The target is a bacterial CxxC-x17-CxxC domain-containing protein.

Target sequence: MYNDKNLICKECGEEFIFSAGEQEFYAERGFQNEPTRCKECRSKRDHSAKKELYDAVCAQCGQPTKVPFKPHLDKPVYCSNCFSNKK

Starting minibinder: SLAFFYQAVDYLIDGDLEEMDQDDFIDFILFFEDEFKKRGLGKYEKERKRMIKELIKEFKKVQAKKLQ

This is the structural model for those sequences.
Amino acid sequence: MYNDKNLICKECGEEFIFSAGEQEFYAERGFQNEPTRCKECRSKRDHSAKKELYDAVCAQCGQPTKVPFKPHLDKPVYCSNCFSNKK
Amino acid sequence: SLAFFYQAVDYLIDGDLEEMDQDDFIDFILFFEDEFKKRGLGKYEKERKRMIKELIKEFKKVQAKKLQ
């Protein structure tokens, strides 16, 4: 049984609630560490990228594609078709 | 159809997990699950669960290295 907890955000110093429902979610997935940031501070870290897809260009065919991670210059990105054909 | 998600798993495991703390990782898992449902891939629930288990396993491995 879980009860709501008050935690202190390490970024802004404000109190925030780690709800019983969130604690259940963490337990189900095996996360034992508590959140360190309030929701607002979490949404400020590269957050636009986590709710939006990134534009990229397929390294094989050159067509535009969208991916859920930030492309790095030293790593190729592929469209779904080209990625499916790689072995 | 699962290529989008397989590429994301490969990319994260190859380096991006090292730059994420637990808060970042959990937000990505929530996004991953939401995107899976938006694309109507509910019939691949077993594959989704497998990919998420792999991501969690690798994230914990990376975090253990940071504590050394």

Nothing here is measured: the structures are predicted, and every effect on binding is a computed judgment of the modelled interface.

The first mutant carries Ala3→Asn and Asp10→Glu in the binder's first helix. Ala3 rests on target Ser80 and Phe83, while Asp10 only grazes that phenylalanine. Predicted affinity is essentially unchanged, so the starting design remains the incumbent. Asn3 adds hydrogen bonds to the target's Ser80 backbone and Ser84, and Glu10 forms a salt bridge with target Lys86, but these contacts bring no net benefit here.

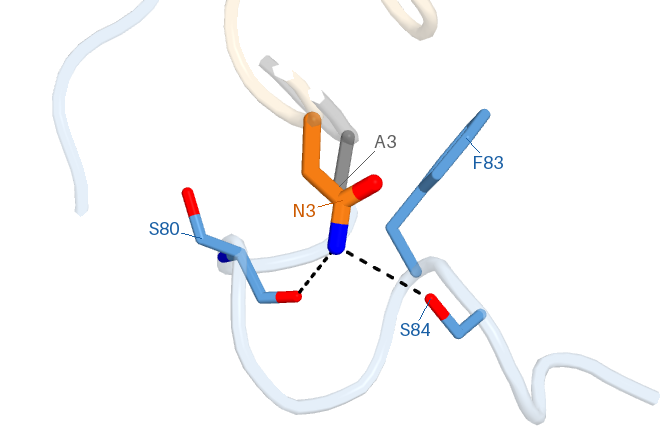
Binder Ala3→Asn beside target Ser80, Phe83 and Ser84, with the old side chain gray, the new one orange and target residues blue. Throughout, dashed lines are the polar contacts of just the one model drawn; some don't hold up in repeat predictions, and the text doesn't count them.

Ile26→Val and Phe31→Lys alter the second helix, where Ile26 lies against target Tyr26 and Phe31, and the binder's own Phe31 against target Lys51, Leu53 and Pro68. This mutant is a better predicted binder and becomes the incumbent. Val26 keeps the same aromatic partners, while Lys31 still touches target Pro68 and hydrogen-bonds to the backbone there and at Glu52. Those bonds may explain the gain, though neither mutation is tested alone.

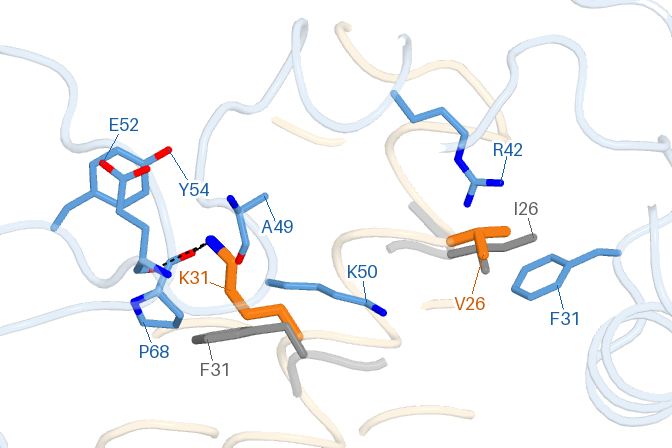
Binder Phe31→Lys and Ile26→Val, with target residues including Phe31, Glu52 and Pro68.

Asp10→Met and Arg39→Leu replace charged residues that merely brush target Phe83 and Leu53, respectively. The modelled interaction gets weaker, and both mutations are dropped. Met10 settles against target Phe83, but Leu39 finds no lasting partner, and binder Lys31 loses its hydrogen bond to target Pro68. The added hydrophobic surface probably buries too little to compensate.

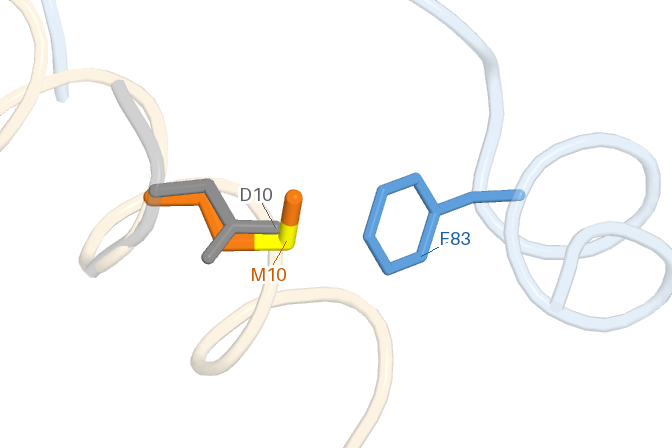
Binder Asp10→Met beside target Phe83.

The next mutant combines Phe4→Gln and Phe28→Met. Binder Phe4 covers a hydrophobic patch of target Leu53, Val67 and Pro68, and Phe28 leans on the same proline. The pair is expected to hurt binding, so the incumbent stays. Gln4 only skims target Lys66 and Ser80, and Met28 makes no consistent contact. Uncovering the nonpolar patch is the likely cost.

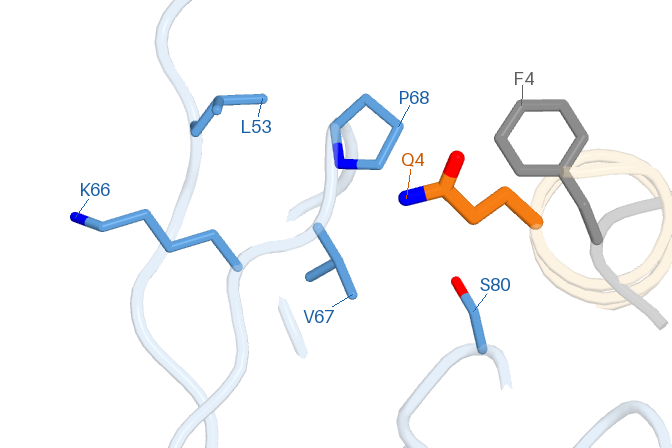
Binder Phe4→Gln with target Leu53, Lys66, Val67, Pro68 and Ser80.

Gln7→Phe, Asp21→Leu, Asp23→Lys and Phe28→Met come together. Gln7 sits among target Phe69, Tyr78 and Phe83, bonding to the Tyr78 backbone. Both aspartates pair with target Arg37, Asp23 also hydrogen-bonds to target Thr36, and Phe28 touches target Pro68. Predicted affinity decreases sharply, and the set is discarded. The binder cannot be placed reliably, so there are no new contacts to read. Removing both acids and putting a lysine beside the target's arginine is one plausible cause.

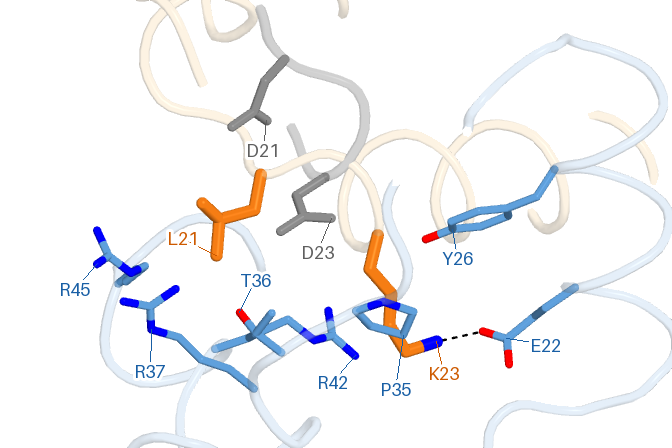
Binder Asp23→Lys and Asp21→Leu, with target residues including Thr36, Arg37 and Arg42.

Ala3→Asn returns, now with Asp24→Glu. In the incumbent, Ala3 touches target Ser80, and Asp24 forms salt bridges with target Arg37 and Arg45. The mutant outperforms the incumbent in silico and replaces it. Asn3 lies against target Ser80 and Phe83 and hydrogen-bonds to their backbones, whereas Glu24 has only glancing contact with target Arg37 and Asp46. The asparagine's bonds look useful, but its earlier pairing gave no gain, so the credit stays with the combination.

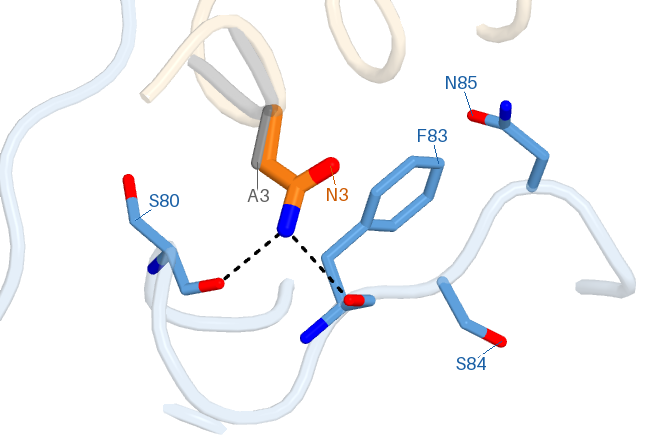
Binder Ala3→Asn with target Ser80, Phe83, Ser84 and Asn85.

Leu30→Glu and Lys31→Met change neighbors in the second helix. Leu30 rests on target Phe25, while Lys31 hydrogen-bonds to the target's Ser48 and its Glu52 and Pro68 backbones. The result is a poorer predicted binder and is not kept. Glu30 stays on target Phe25 and gains a salt bridge to Lys39, and Met31 touches target Ala49 and Pro68 without hydrogen bonding. A carboxylate against an aromatic ring may be unfavorable, or methionine may pack too loosely to repay the lost bonds.

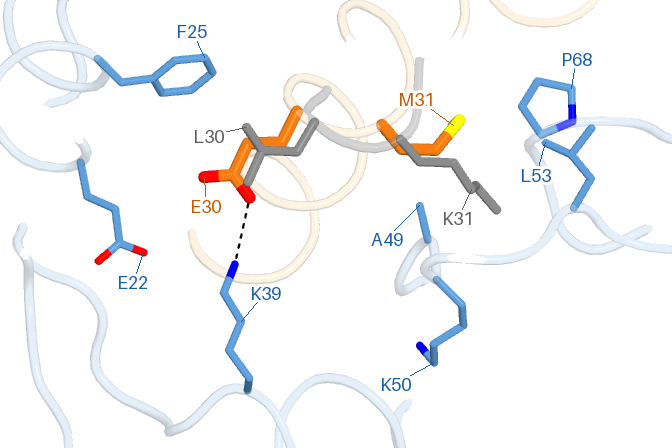
Binder Lys31→Met and Leu30→Glu, with target residues including Phe25, Lys39, Ala49 and Pro68.

Asn3→Phe, Asp21→Trp, Val26→Tyr and Lys31→Leu span the interface. Asn3 and Lys31 bond to target backbone, Asp21 pairs with target Arg37, and Val26 meets target Tyr26 and Phe31. The modelled interaction gets much weaker, leaving the incumbent in place. All the new side chains reach the target, with Trp21 spreading across its Arg37, Arg42 and Arg45, but the polar links at binder positions 3, 21 and 31 disappear. Bulk seems a poor substitute in this combination.

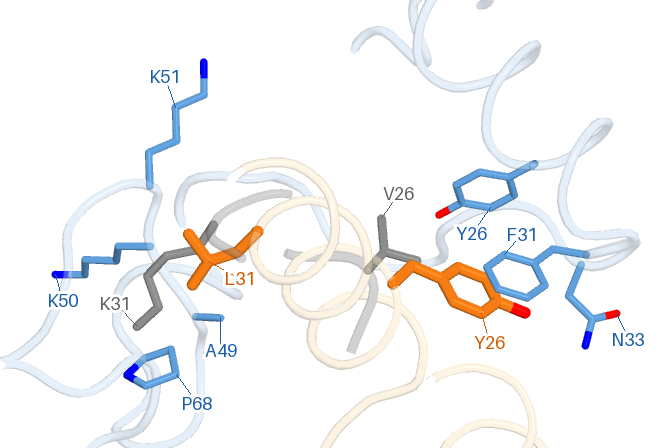
Binder Lys31→Leu and Val26→Tyr, with target residues including Tyr26, Phe31, Lys51 and Pro68.

Ala8→Trp and Phe28→Ile both affect residues lying on target Pro68, with Ala8 also touching target Phe69. This mutant underperforms in silico and is set aside. Trp8 reaches no partners beyond the alanine's, and Ile28 leaves the proline for target His47. The tryptophan may crowd a small space, or position 28 may need a ring to cover the proline.

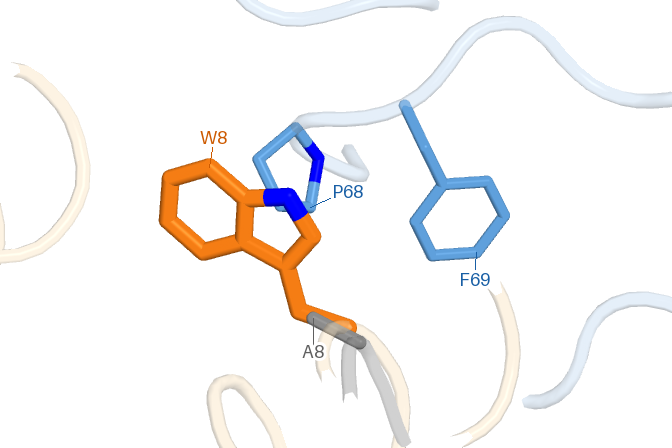
Binder Ala8→Trp beside target Pro68 and Phe69.

Asp21→Trp appears again, alongside Glu35→Leu. Asp21, in the loop before the second helix, holds a salt bridge to target Arg37, and Glu35 lies against target Leu53. Predicted affinity decreases, and neither mutation is retained. Trp21 contacts target Glu11, Arg37, Arg42 and Arg45, while Leu35 touches target Glu52 and Leu53. Both mutants with Trp21 lose ground, suggesting that this arginine-rich surface prefers an acid, although the mutation is never isolated.

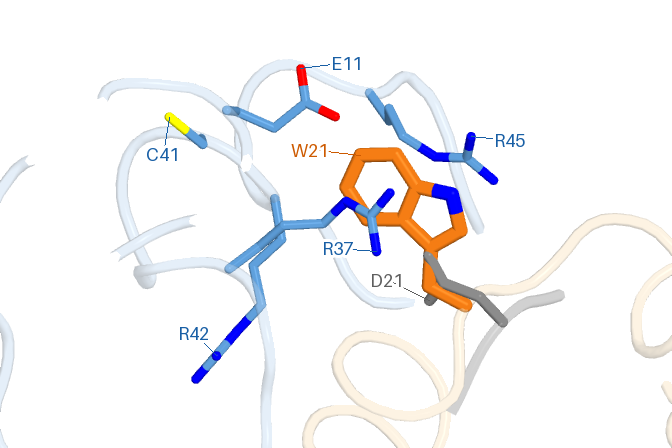
Binder Asp21→Trp with target Glu11, Arg37, Cys41, Arg42 and Arg45.

Phe4→Leu changes the residue covering target Leu53, Val67 and Pro68, and Glu33→His changes the salt-bridge partner of target Arg29. Together they are expected to hurt binding badly, and the incumbent stands. Leu4 makes only faint contacts, and His33 has no stable partner. As with glutamine earlier, losing the ring at position 4 loosens the packing, so hydrophobicity alone may not suffice there. The missing salt bridge could matter as well.

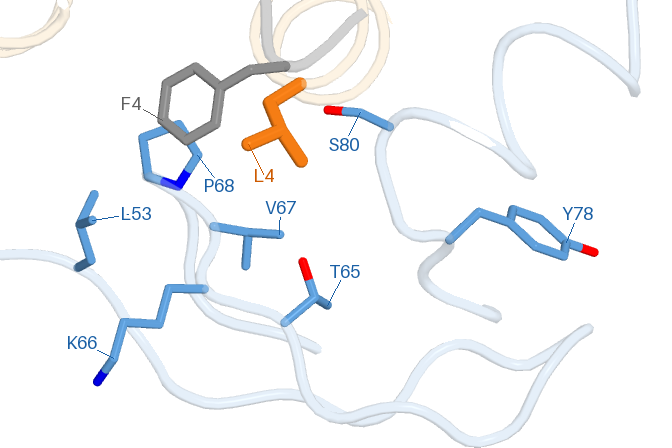
Binder Phe4→Leu, with target residues including Leu53, Val67 and Pro68.

Asp16→Glu, Asp27→Glu, Phe28→Trp and Lys31→Phe make up the next mutant. Asp16 hydrogen-bonds to target His72, and Asp27 pairs with target Arg42 but sits near the like-charged Asp46. Phe28 and Lys31 both touch target Pro68. The modelled interaction gets stronger, and all four mutations carry forward. Glu16 switches to target His47, and Glu27 keeps the salt bridge without the close acidic neighbor. Trp28 bonds to the target's His47 backbone and covers its Ser48, Ala49 and Pro68, while binder Phe31 meets target Ala49, Leu53 and Pro68.

A closer grip on the target's His47 loop probably outweighs the contacts that binder Tyr11 loses with target Pro71 and His72. Position 31 is back to its starting residue, so the best choice there may depend on its neighbors.

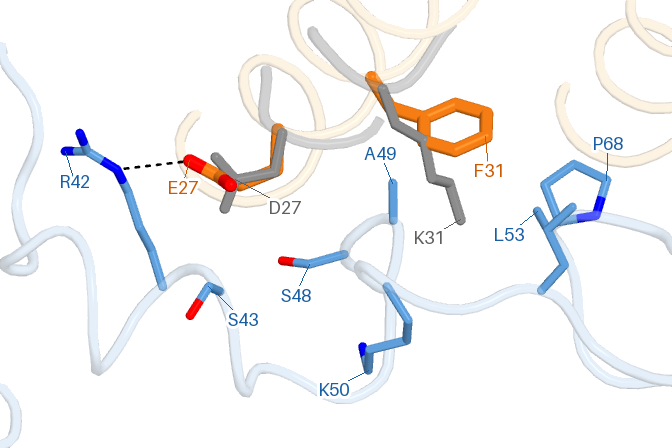
Binder Lys31→Phe and Asp27→Glu, with target residues including Arg42, Ser48, Ala49, Leu53 and Pro68.

Asp10→Glu is now paired with Lys65→Arg. Asp10 scarcely reaches target Phe83, and Lys65, in the third helix, has no persistent target contact. Predicted affinity increases, making this mutant the incumbent. The longer Glu10 lies against target Phe83 and pairs with Lys86, and binder Asn3 gains a hydrogen bond to target Ser84. Arg65 remains unengaged. The contacts point toward Glu10, but it gave no gain in the first mutant, and an indirect effect of Arg65 cannot be excluded.

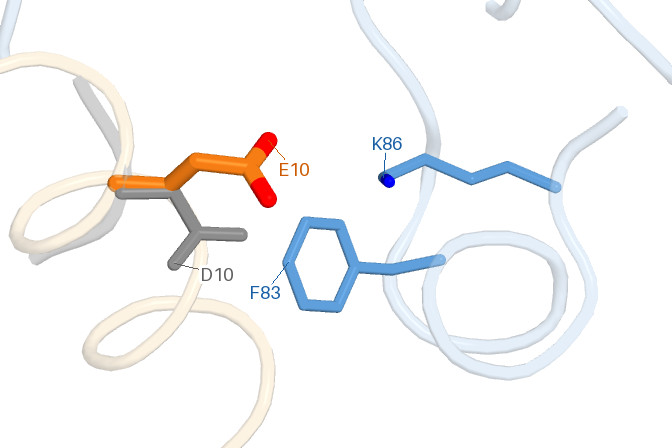
Binder Asp10→Glu beside target Phe83 and Lys86.

Tyr11→Met, Glu27→Asp, Glu33→Leu and Ile56→Val involve all three helices. Tyr11 touches target Phe69, Glu27 engages target Arg42 and Ser48, Glu33 pairs with target Arg29, and Ile56 rests on target Arg29 and Phe31. This is a far poorer predicted binder and goes no further. Met11 and Asp27 keep their predecessors' partners, but Leu33 and Val56 both let go of target Arg29. That loss is a likely contributor, despite a new bond from binder Lys60 to the arginine's backbone.

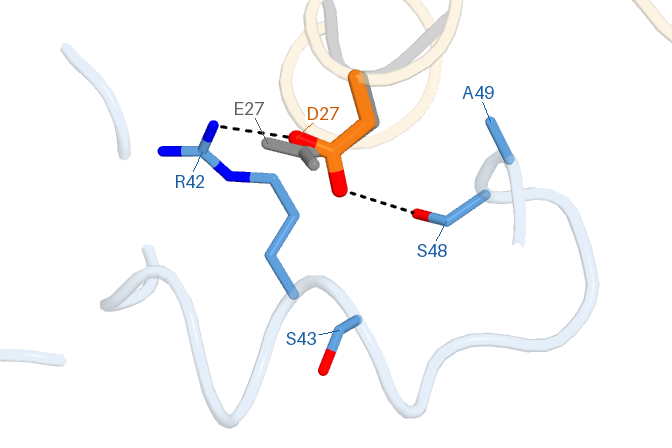
Binder Glu27→Asp with target Arg42, Ser43, Ser48 and Ala49.

Gln7→Trp and Tyr11→Glu replace residues that share target Phe69, with Gln7 also touching target Phe83 and bonding to the Tyr78 backbone. The mutant underperforms heavily in silico and is rejected. Trp7 spreads onto target Val67 and Val77 but lacks the backbone bond, and Glu11 sets a charge against the target's Phe69 ring. Binder Asn3 and Phe4 lose contacts too, hinting that the first helix is pushed out of position.

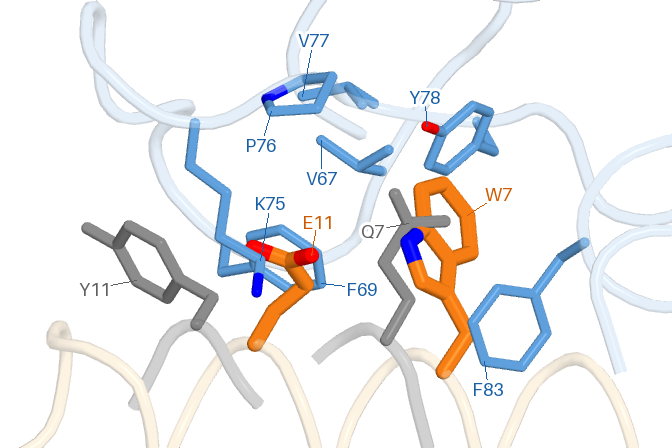
Binder Gln7→Trp and Tyr11→Glu, with target residues including Val67, Phe69, Val77 and Tyr78.

Glu27→Asp and Trp28→Tyr shrink adjacent side chains. Glu27 contacts target Arg42 and Ser48, while Trp28 bonds to the target's His47 backbone and covers its Ser48, Ala49 and Pro68. Predicted affinity decreases steeply, and the incumbent is retained. Asp27 preserves only the salt bridge, and Tyr28 touches target Ala49 and redirects its hydrogen bond to the Pro68 backbone. Binder Glu16 also loses target His47, so the smaller pair appears to release that loop.

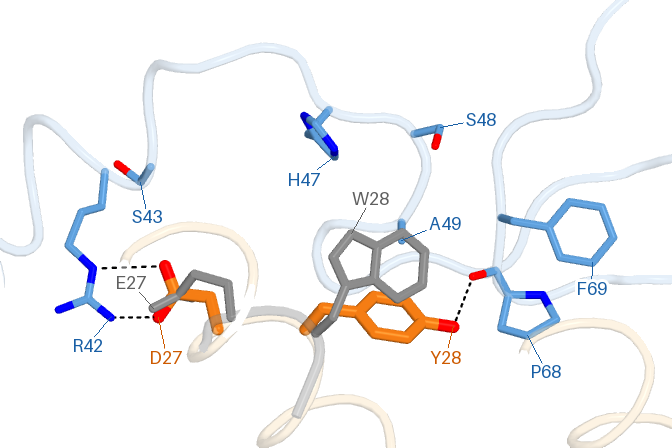
Binder Trp28→Tyr and Glu27→Asp, with target residues including Arg42, His47, Ala49 and Pro68.

The best design overall carries Ala3→Asn, Asp10→Glu, Asp16→Glu, Asp24→Glu, Ile26→Val, Asp27→Glu, Phe28→Trp and Lys65→Arg. It is a far better predicted binder than the start, and its interface is modelled with confidence.

Final sequence: SLNFFYQAVEYLIDGELEEMDQDEFVEWILFFEDEFKKRGLGKYEKERKRMIKELIKEFKKVQARKLQ

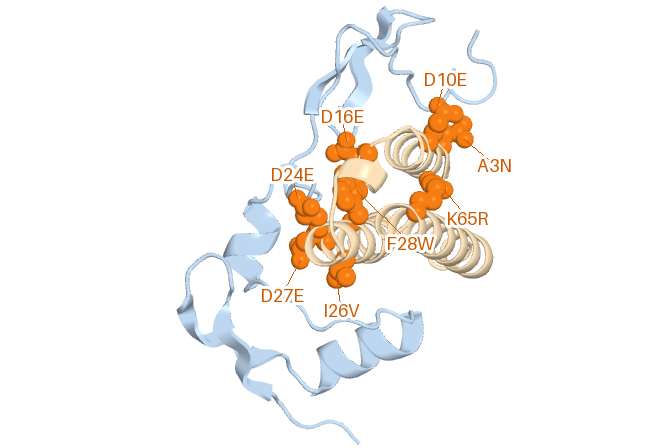
The whole final complex, with the target pale blue, the binder pale orange and side chains that differ from the start as orange spheres.

The predictions favor a binder that offers acids to this target's basic residues and aromatic rings to its hydrophobic patch, though every preference is inferred from grouped mutations. Binder Asp21 and Asp23 pair with target Arg37, while binder Glu10, Glu24, Glu27 and Glu33 meet target Lys86, Arg45, Arg42 and Arg29, respectively. Binder Phe4, Trp28 and Phe31 gather around target Pro68, and the tryptophan joins Glu16 and Glu27 in holding the target's His47 loop. Amides at binder positions 3 and 7 bond to the target backbone at Ser80 and Tyr78. Nonpolar side chains at binder positions 11, 26, 30 and 56 cover target Phe69, Tyr26, Phe25 and Phe31.

The predictions disfavor designs that remove the acids at binder positions 21, 23 or 33, give up the ring at 4 or 28, or shorten Glu27 again. They also argue against large aromatics at 7 or 8, and against acids at 11 or 30, where the target presents a phenylalanine.